The binder covers a mixed surface on its target, a DUF930 domain-containing protein from Hyphomicrobiales: an alanine-rich helix, an acidic patch beside a short strand, and the C-terminal tail. It is a 74-residue minibinder that makes contact through helices 1, 3 and 4 and the loop joining the last two.

Target sequence: MIRPSRMLSERALADPRSRAARRALATLAGEERIAQLCDLEAMEQIHAWQPGYQPDRLVDYARADTRLRETTFTATGGAFRSHRTWYEVSFHCELDASLAKVVSFAFKVGEPIPREEWSALSLPARH

Starting binder: MKGLTENEQVGLYFYLEFKKEDENLPEESRREYTSIQKIIFKKYPEEVELYDELSKELGFSPLRLFHKVARRLQ

A model of the two together, with the target as the first chain:
């Protein structure tokens, strides 16, 4: 797994253009909010790692249920979309004690997911 | 919506939009899904618009709000 030294989601959310994202996170229940924060970190880190990826959606439960243990959120069978193709992704996301921000992150990008599997994995083609 | 939280109802809106991507979906089902989406939109118009904007701008998946319920129905 790749383990970046710098977290990216907090700065992404501090951007004035991210006011809608901050509002949505404020309306989510605890586990859903944590998942969305970790998914944002994953998409930012994937792009920073290889700028040819431009993630525009992430489904963290695509191939396996996610797991939350205290402050650690884990996705072993996630998927992200870039340029109208879904790719496998797995990650570990550690939050601070208040569950407010990401403090550690590790991820691995896998293979493109065959188009014929997208419907069964609840991976939208258009939206 | 029986037994669904506000977030689950908003998630259902987007789940039905995803189900409508199936080209083989019967027309009767398409009309039923659209009818349900209209009811949800009347109740939660700002929430539906907010999550639609977030999915387009930031990549959040509003399907996540409903996916555990959806798995029980499968």
């Amino acid at each position: 797994m790749i383990r970046p030294s710098r977290m990216l989601s907090e700065r992404a959310l501090a951007d004035p253009r991210s006011r809608a994202a901050r509002r949505a996170l404020a309306t989510l229940a605890g586990e859903e909010r944590i998942a969305q924060l970790c998914d944002l970190e994953a998409m930012e880190q994937i792009h920073a790692w290889q700028p040819g990826y431009q993630p525009d959606r992430l489904v963290d439960y695509a191939r396996a249920d996610t797991r939350l243990r205290e402050t650690t959120f884990t996705a072993t069978g996630g998927a992200f979309r870039s340029h109208r193709t879904w790719y496998e992704v797995s990650f570990h996301c550690e939050l601070d004690a208040s569950l407010a921000k990401v403090v550690s992150f590790a991820f691995k990008v896998g293979e493109p997911i065959p188009r014929e599997e997208w419907s069964a994995l609840s991976l939208p083609a258009r939206h | 919506m029986k037994g669904l939280t506000e977030n689950e109802q908003v998630g259902l809106y987007f789940y039905l939009e995803f189900k409508k991507e199936d080209e083989n979906l019967p027309e009767e089902s398409r009309r039923e899904y659209t009818s349900i989406q209209k009811i949800i939109f009347k109740k939660y118009p700002e929430e539906v618009e907010l999550y639609d904007e977030l999915s387009k701008e930031l990549g959040f998946s509003p399907l996540r709000l409903f996916h555990k319920v959806a798995r029980r129905l499968q």

Nothing here is measured experimentally; all structures and binding effects are computational predictions. Each step makes substitutions in the current lead, the best binder so far.

## Step 1: L63Q

Binder L63, in helix 4, rests against P124 in the target's tail. There is reason to expect that L63Q strengthens binding, and it is carried forward. The glutamine hydrogen-bonds to the backbone of target S122, and binder S61 to that of target L58. A flexible polar side chain probably suits the tail's exposed backbone.

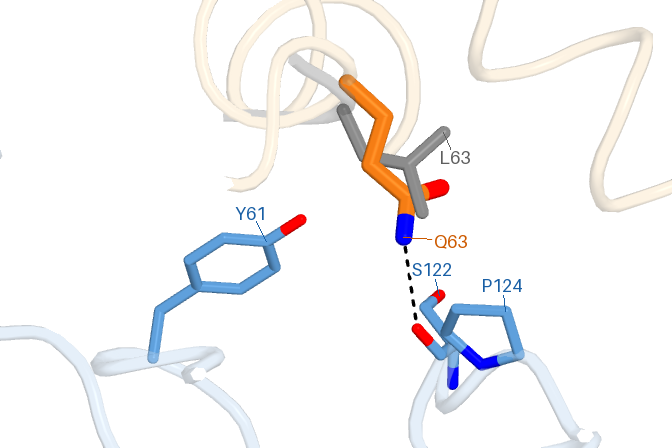
L63Q, with the old side chain gray, the new one orange, and target Y61, S122 and P124 blue. These views use one predicted model apiece and draw its polar contacts as dashes; the text follows the consensus of the predictions, so the two can differ.

## Step 2: Q63V

Binder Q63 hydrogen-bonds to the backbone of target S122. When Q63V is introduced, the modelled complex is far weaker, so glutamine stays. Valine only grazes target Y61, and binder S61 loses its hydrogen bond. A short, nonpolar side chain seems a poor match here.

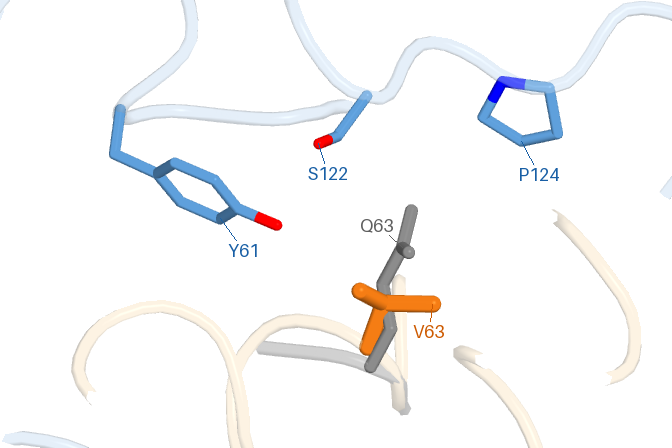
Q63V beside target Y61, S122 and P124.

## Step 3: E21Y and S55Y

Binder E21, in helix 1, touches target P124 and hydrogen-bonds to the tail backbone at A125 and R126. Binder S55, in helix 3, brushes target D56 and R57. Under E21Y and S55Y, predicted affinity falls sharply, and both are dropped. No reliable bound arrangement emerges. Either bulky ring could be responsible.

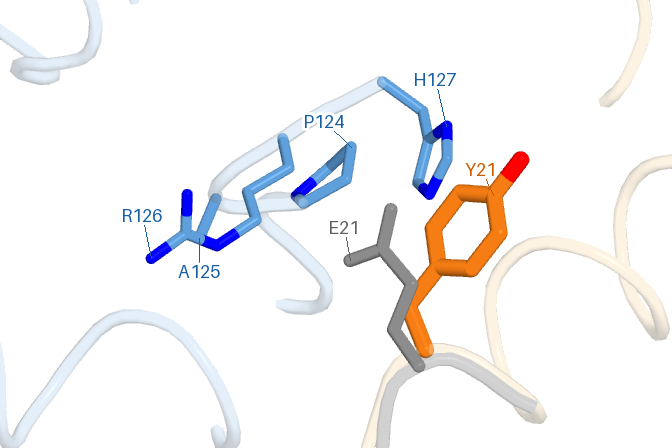
E21Y with target residues P124 to H127.

## Step 4: R71K

Binder R71, in helix 4, forms a salt bridge with target D65. In terms of predicted binding, R71K puts the binder on par with the current lead, which keeps arginine. Lysine makes the same bridge, suggesting that a positive charge is enough.

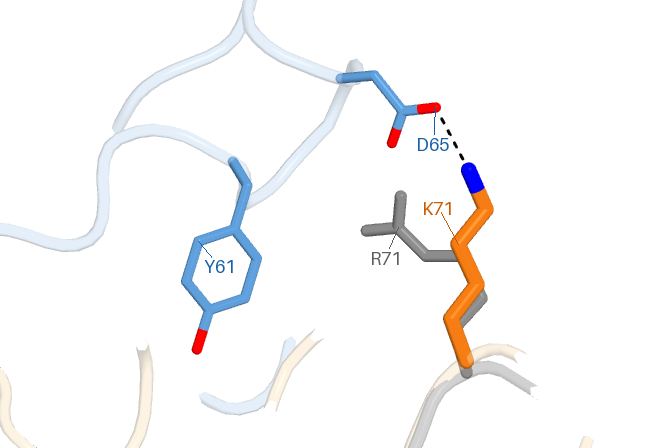
R71K near target Y61 and D65.

## Step 5: F60D

Binder F60, in the loop, leans on target Q36. Following F60D, the binder is expected to bind much more weakly, so phenylalanine remains. The variant cannot be placed on the target with confidence. Putting a charge where a hydrophobic ring sat probably costs both packing and solvation.

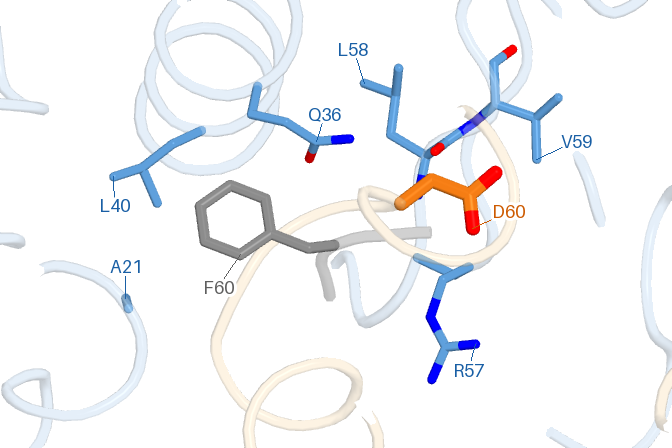
F60D laid onto the earlier design's pose, among target A21, Q36, L40 and R57 to V59.

## Step 6: E21R and Y51E

Binder E21 holds the target's tail backbone, while Y51, in binder helix 3, touches target A24 and hydrogen-bonds to T27. With E21R and Y51E tried together, modelled binding drops steeply, and neither is kept. No convincing complex forms. Arginine may repel target R126, or glutamate may sit poorly against the alanine-rich helix; the effects cannot be separated.

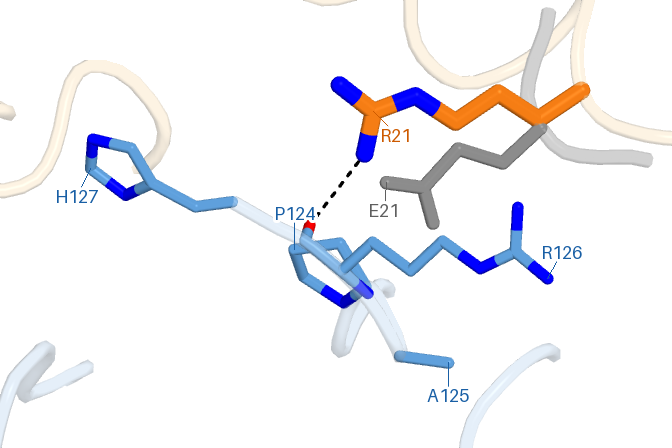
E21R with target residues P124 to H127.

## Step 7: S61D

Binder S61, in the loop, hydrogen-bonds to the backbone of target L58. There is reason to expect that S61D makes binding stronger, and it joins the current lead. Aspartate contacts target V59 and hydrogen-bonds to target Y61, while binder E21 settles against target A125. A carboxylate plausibly suits this strand, with the target's Y61 hydroxyl and positive R57 nearby.

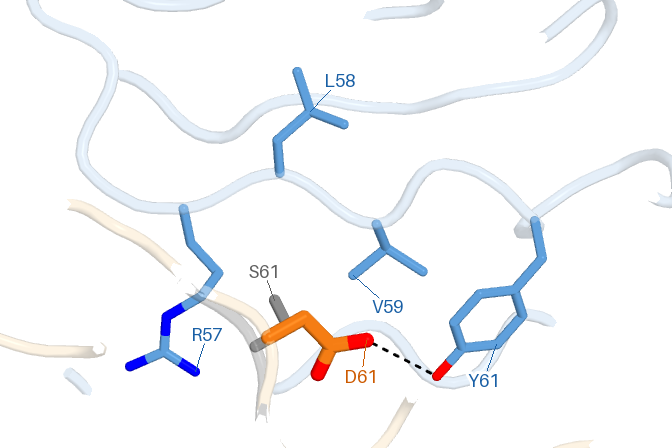
S61D alongside target R57, L58, V59 and Y61.

## Step 8: E6K and L54A

Binder E6, in helix 1, has no lasting target contact, while L54, in helix 3, lies against target A21 and A24. When E6K and L54A are introduced, the predicted complex is tighter, and both are carried forward.

Binder K6 still finds no steady partner, and A54 meets target A20. Binder E57 now reaches target S18 and the R19 backbone, and binder K56 touches target H127. Meanwhile, binder G59 loses its backbone bond to target L58, and binder D61 leaves target V59 and Y61. The smaller alanine may let helix 3 reseat, but the charge reversal could also contribute.

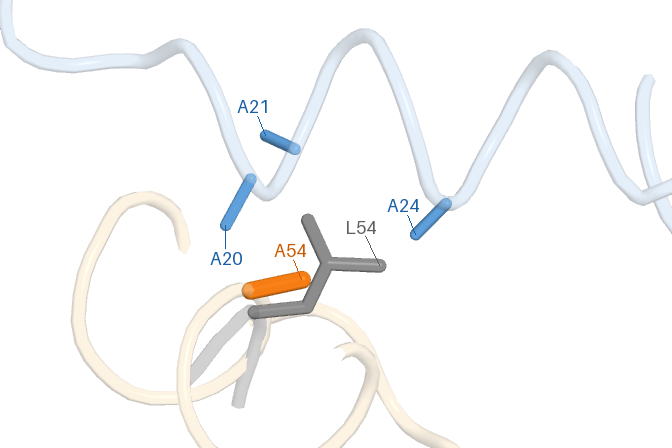
L54A facing target A20, A21 and A24.

## Step 9: K68R

Binder K68, in helix 4, only skims target E31. Under K68R, computed affinity holds steady, and lysine stays. Arginine forms a salt bridge with target E31, but binder K56 and L58 lose contact with target H127 and A12, respectively. These changes may cancel out.

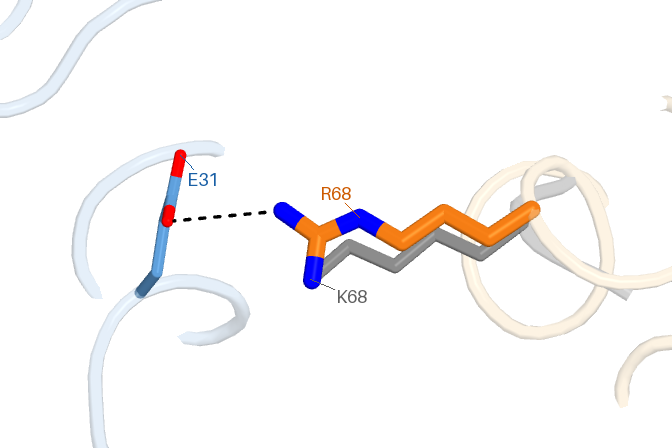
K68R next to target E31.

## Step 10: L58V

Binder L58, in helix 3, nestles among target A12, L13, S18, A21 and L40. In predicted binding, L58V leaves the binder level with the current lead and is not adopted. Valine reaches only target A21 and L40, so filling this hydrophobic patch appears to add little.

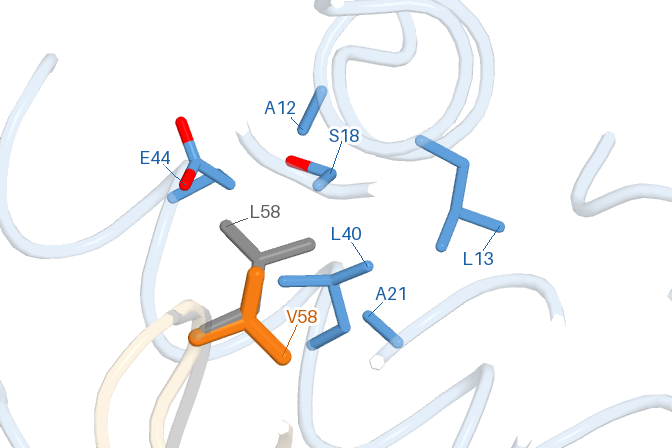
L58V among target A12, L13, S18, A21 and L40.

## Step 11: A54L and Q63F

Binder A54 sits against target A20, and binder Q63 now only brushes target Y61, S122 and P124. Following A54L and Q63F, the binder is predicted to bind far more weakly, and both are discarded. Leucine returns to target A21 and A24, phenylalanine meets target Y61 and S122, and binder E57 loses target S18 and R19. Added bulk at either position may shift the binder.

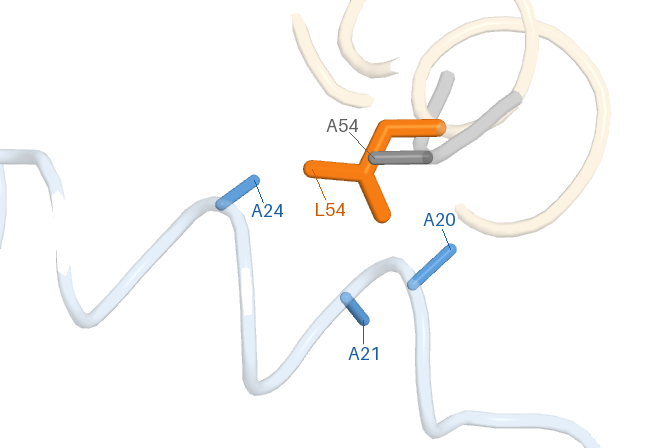
A54L facing target A20, A21 and A24.

## Step 12: E21Q and S55T

Binder E21 lies along target P124 to R126, and binder S55 grazes target D56 and R57. With E21Q and S55T tried together, modelled binding holds steady, and the current lead stands. Glutamine keeps the hydrogen bonds to the tail backbone, while binder T55 and Q63 engage target R57. Hydrogen bonding may matter more than negative charge at binder position 21.

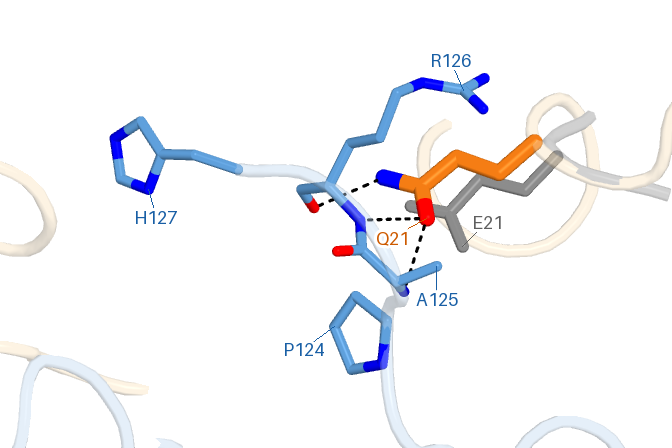
E21Q with target residues P124 to H127.

## Step 13: E53K

Binder E53, in helix 3, hardly reaches target A20. There is reason to expect that E53K makes binding neither stronger nor weaker, so glutamate remains. Lysine rests on target A20, and binder S55 hydrogen-bonds to target R57. Charge probably counts for little opposite an alanine.

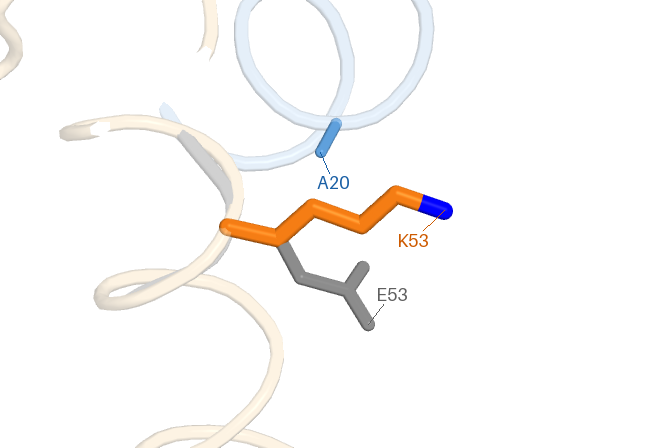
E53K near target A20.

## Step 14: F18V

Binder F18, in helix 1, covers target S119, S122, L123 and P124. When F18V is introduced, the predicted complex is about as tight, and the current lead is unchanged. Valine retains target S122 and P124, which may be all the packing needed here.

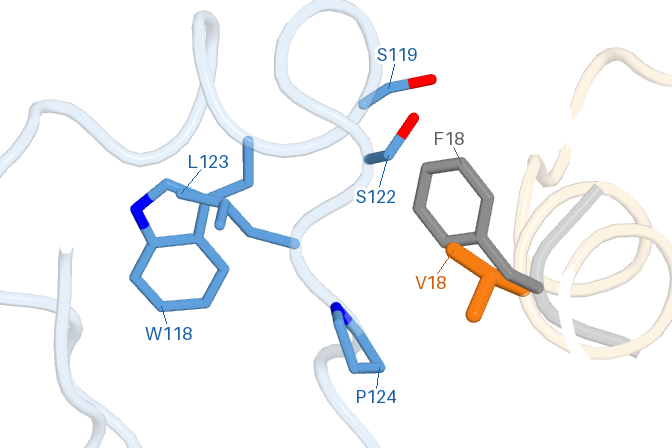
F18V beside target W118, S119 and S122 to P124.

## Step 15: Y51F

Binder Y51 touches target A24 and hydrogen-bonds to target T27. Under Y51F, predicted affinity stays level, and tyrosine is kept. Phenylalanine lies against target A24 and L28, and binder R64 gains a salt bridge with target E31. The hydroxyl seems dispensable.

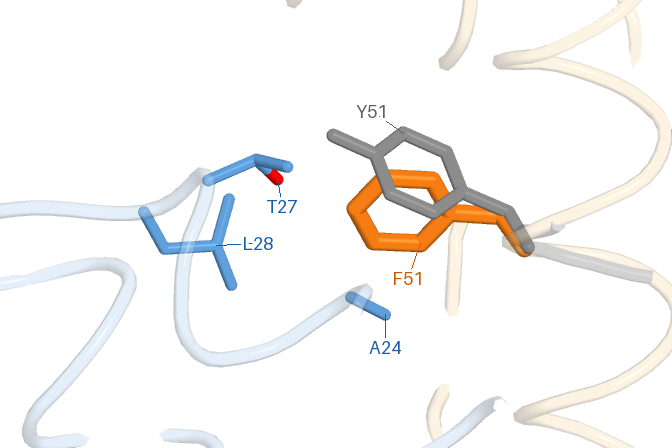
Y51F against target A24, T27 and L28.

## Step 16: L58G

Binder L58 occupies the patch around target L13, A21 and L40. In computed binding, L58G puts the binder on par with the current lead, which keeps leucine. Glycine makes only glancing contact with target M43 and D56, while binder E53 gains target A20. The contacts do not explain why losing so much packing is tolerated.

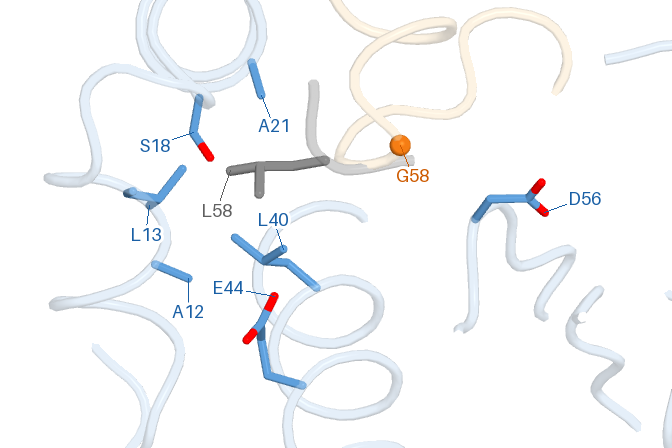
L58G amid target L13, A21, L40 and D56.

## Step 17: Q63W

Binder Q63 lightly touches target Y61, S122 and P124. Following Q63W, the binder is expected to bind much more weakly, so glutamine stays. Tryptophan hydrogen-bonds to target Y61 and rests on P124, but binder E21, E57 and D61 lose contacts with target A125, R19 and R57, respectively. The large ring probably gains its local fit at the expense of the wider interface.

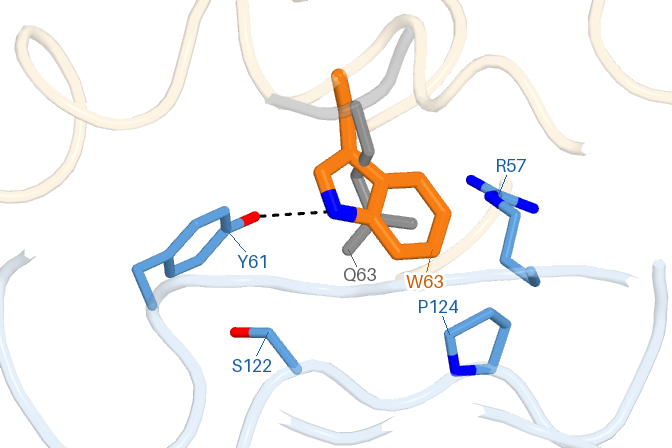
Q63W among target R57, Y61, S122 and P124.

## What this target wants

The best variant overall is that of step 8, carrying E6K, L54A, S61D and L63Q. It is predicted to bind far better than the start.

Final binder: MKGLTKNEQVGLYFYLEFKKEDENLPEESRREYTSIQKIIFKKYPEEVELYDEASKELGFDPQRLFHKVARRLQ

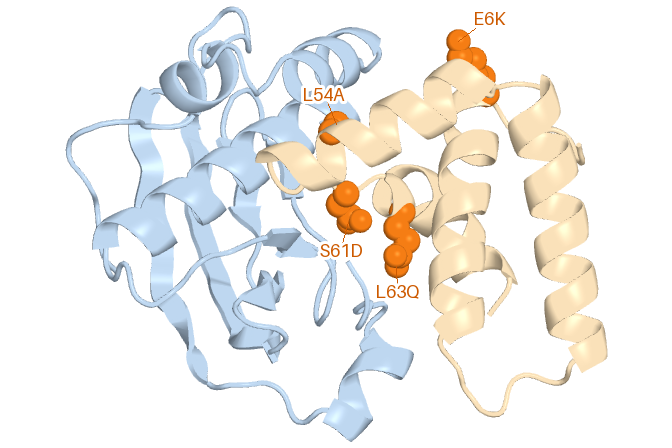
The whole final complex, with the target pale blue, the binder pale orange, and side chains that differ from the start as orange spheres.

Along the target's tail, the predictions favor flexible polar side chains: glutamate or glutamine at binder position 21, and glutamine at 63. In the binder's loop, they favor phenylalanine at 60 and aspartate at 61, which ends up in a salt bridge with target R57. Against the alanine-rich helix, the best model has an aromatic ring at 51, a small residue at 54 (never varied alone), and binder E57 hydrogen-bonding to the target backbone.

The acidic patch pairs with positive charges. Arginine or lysine at binder position 71 meets target D65, and binder R64, never varied, bridges target E32 and D60. Binder positions 18, 53, 58 and 68 tolerate the substitutions tried, even where they lose considerable packing.

The predictions argue against aspartate at 60 and valine or tryptophan at 63. They also disfavor the pairs E21Y with S55Y, E21R with Y51E, and A54L with Q63F, without showing which member is responsible.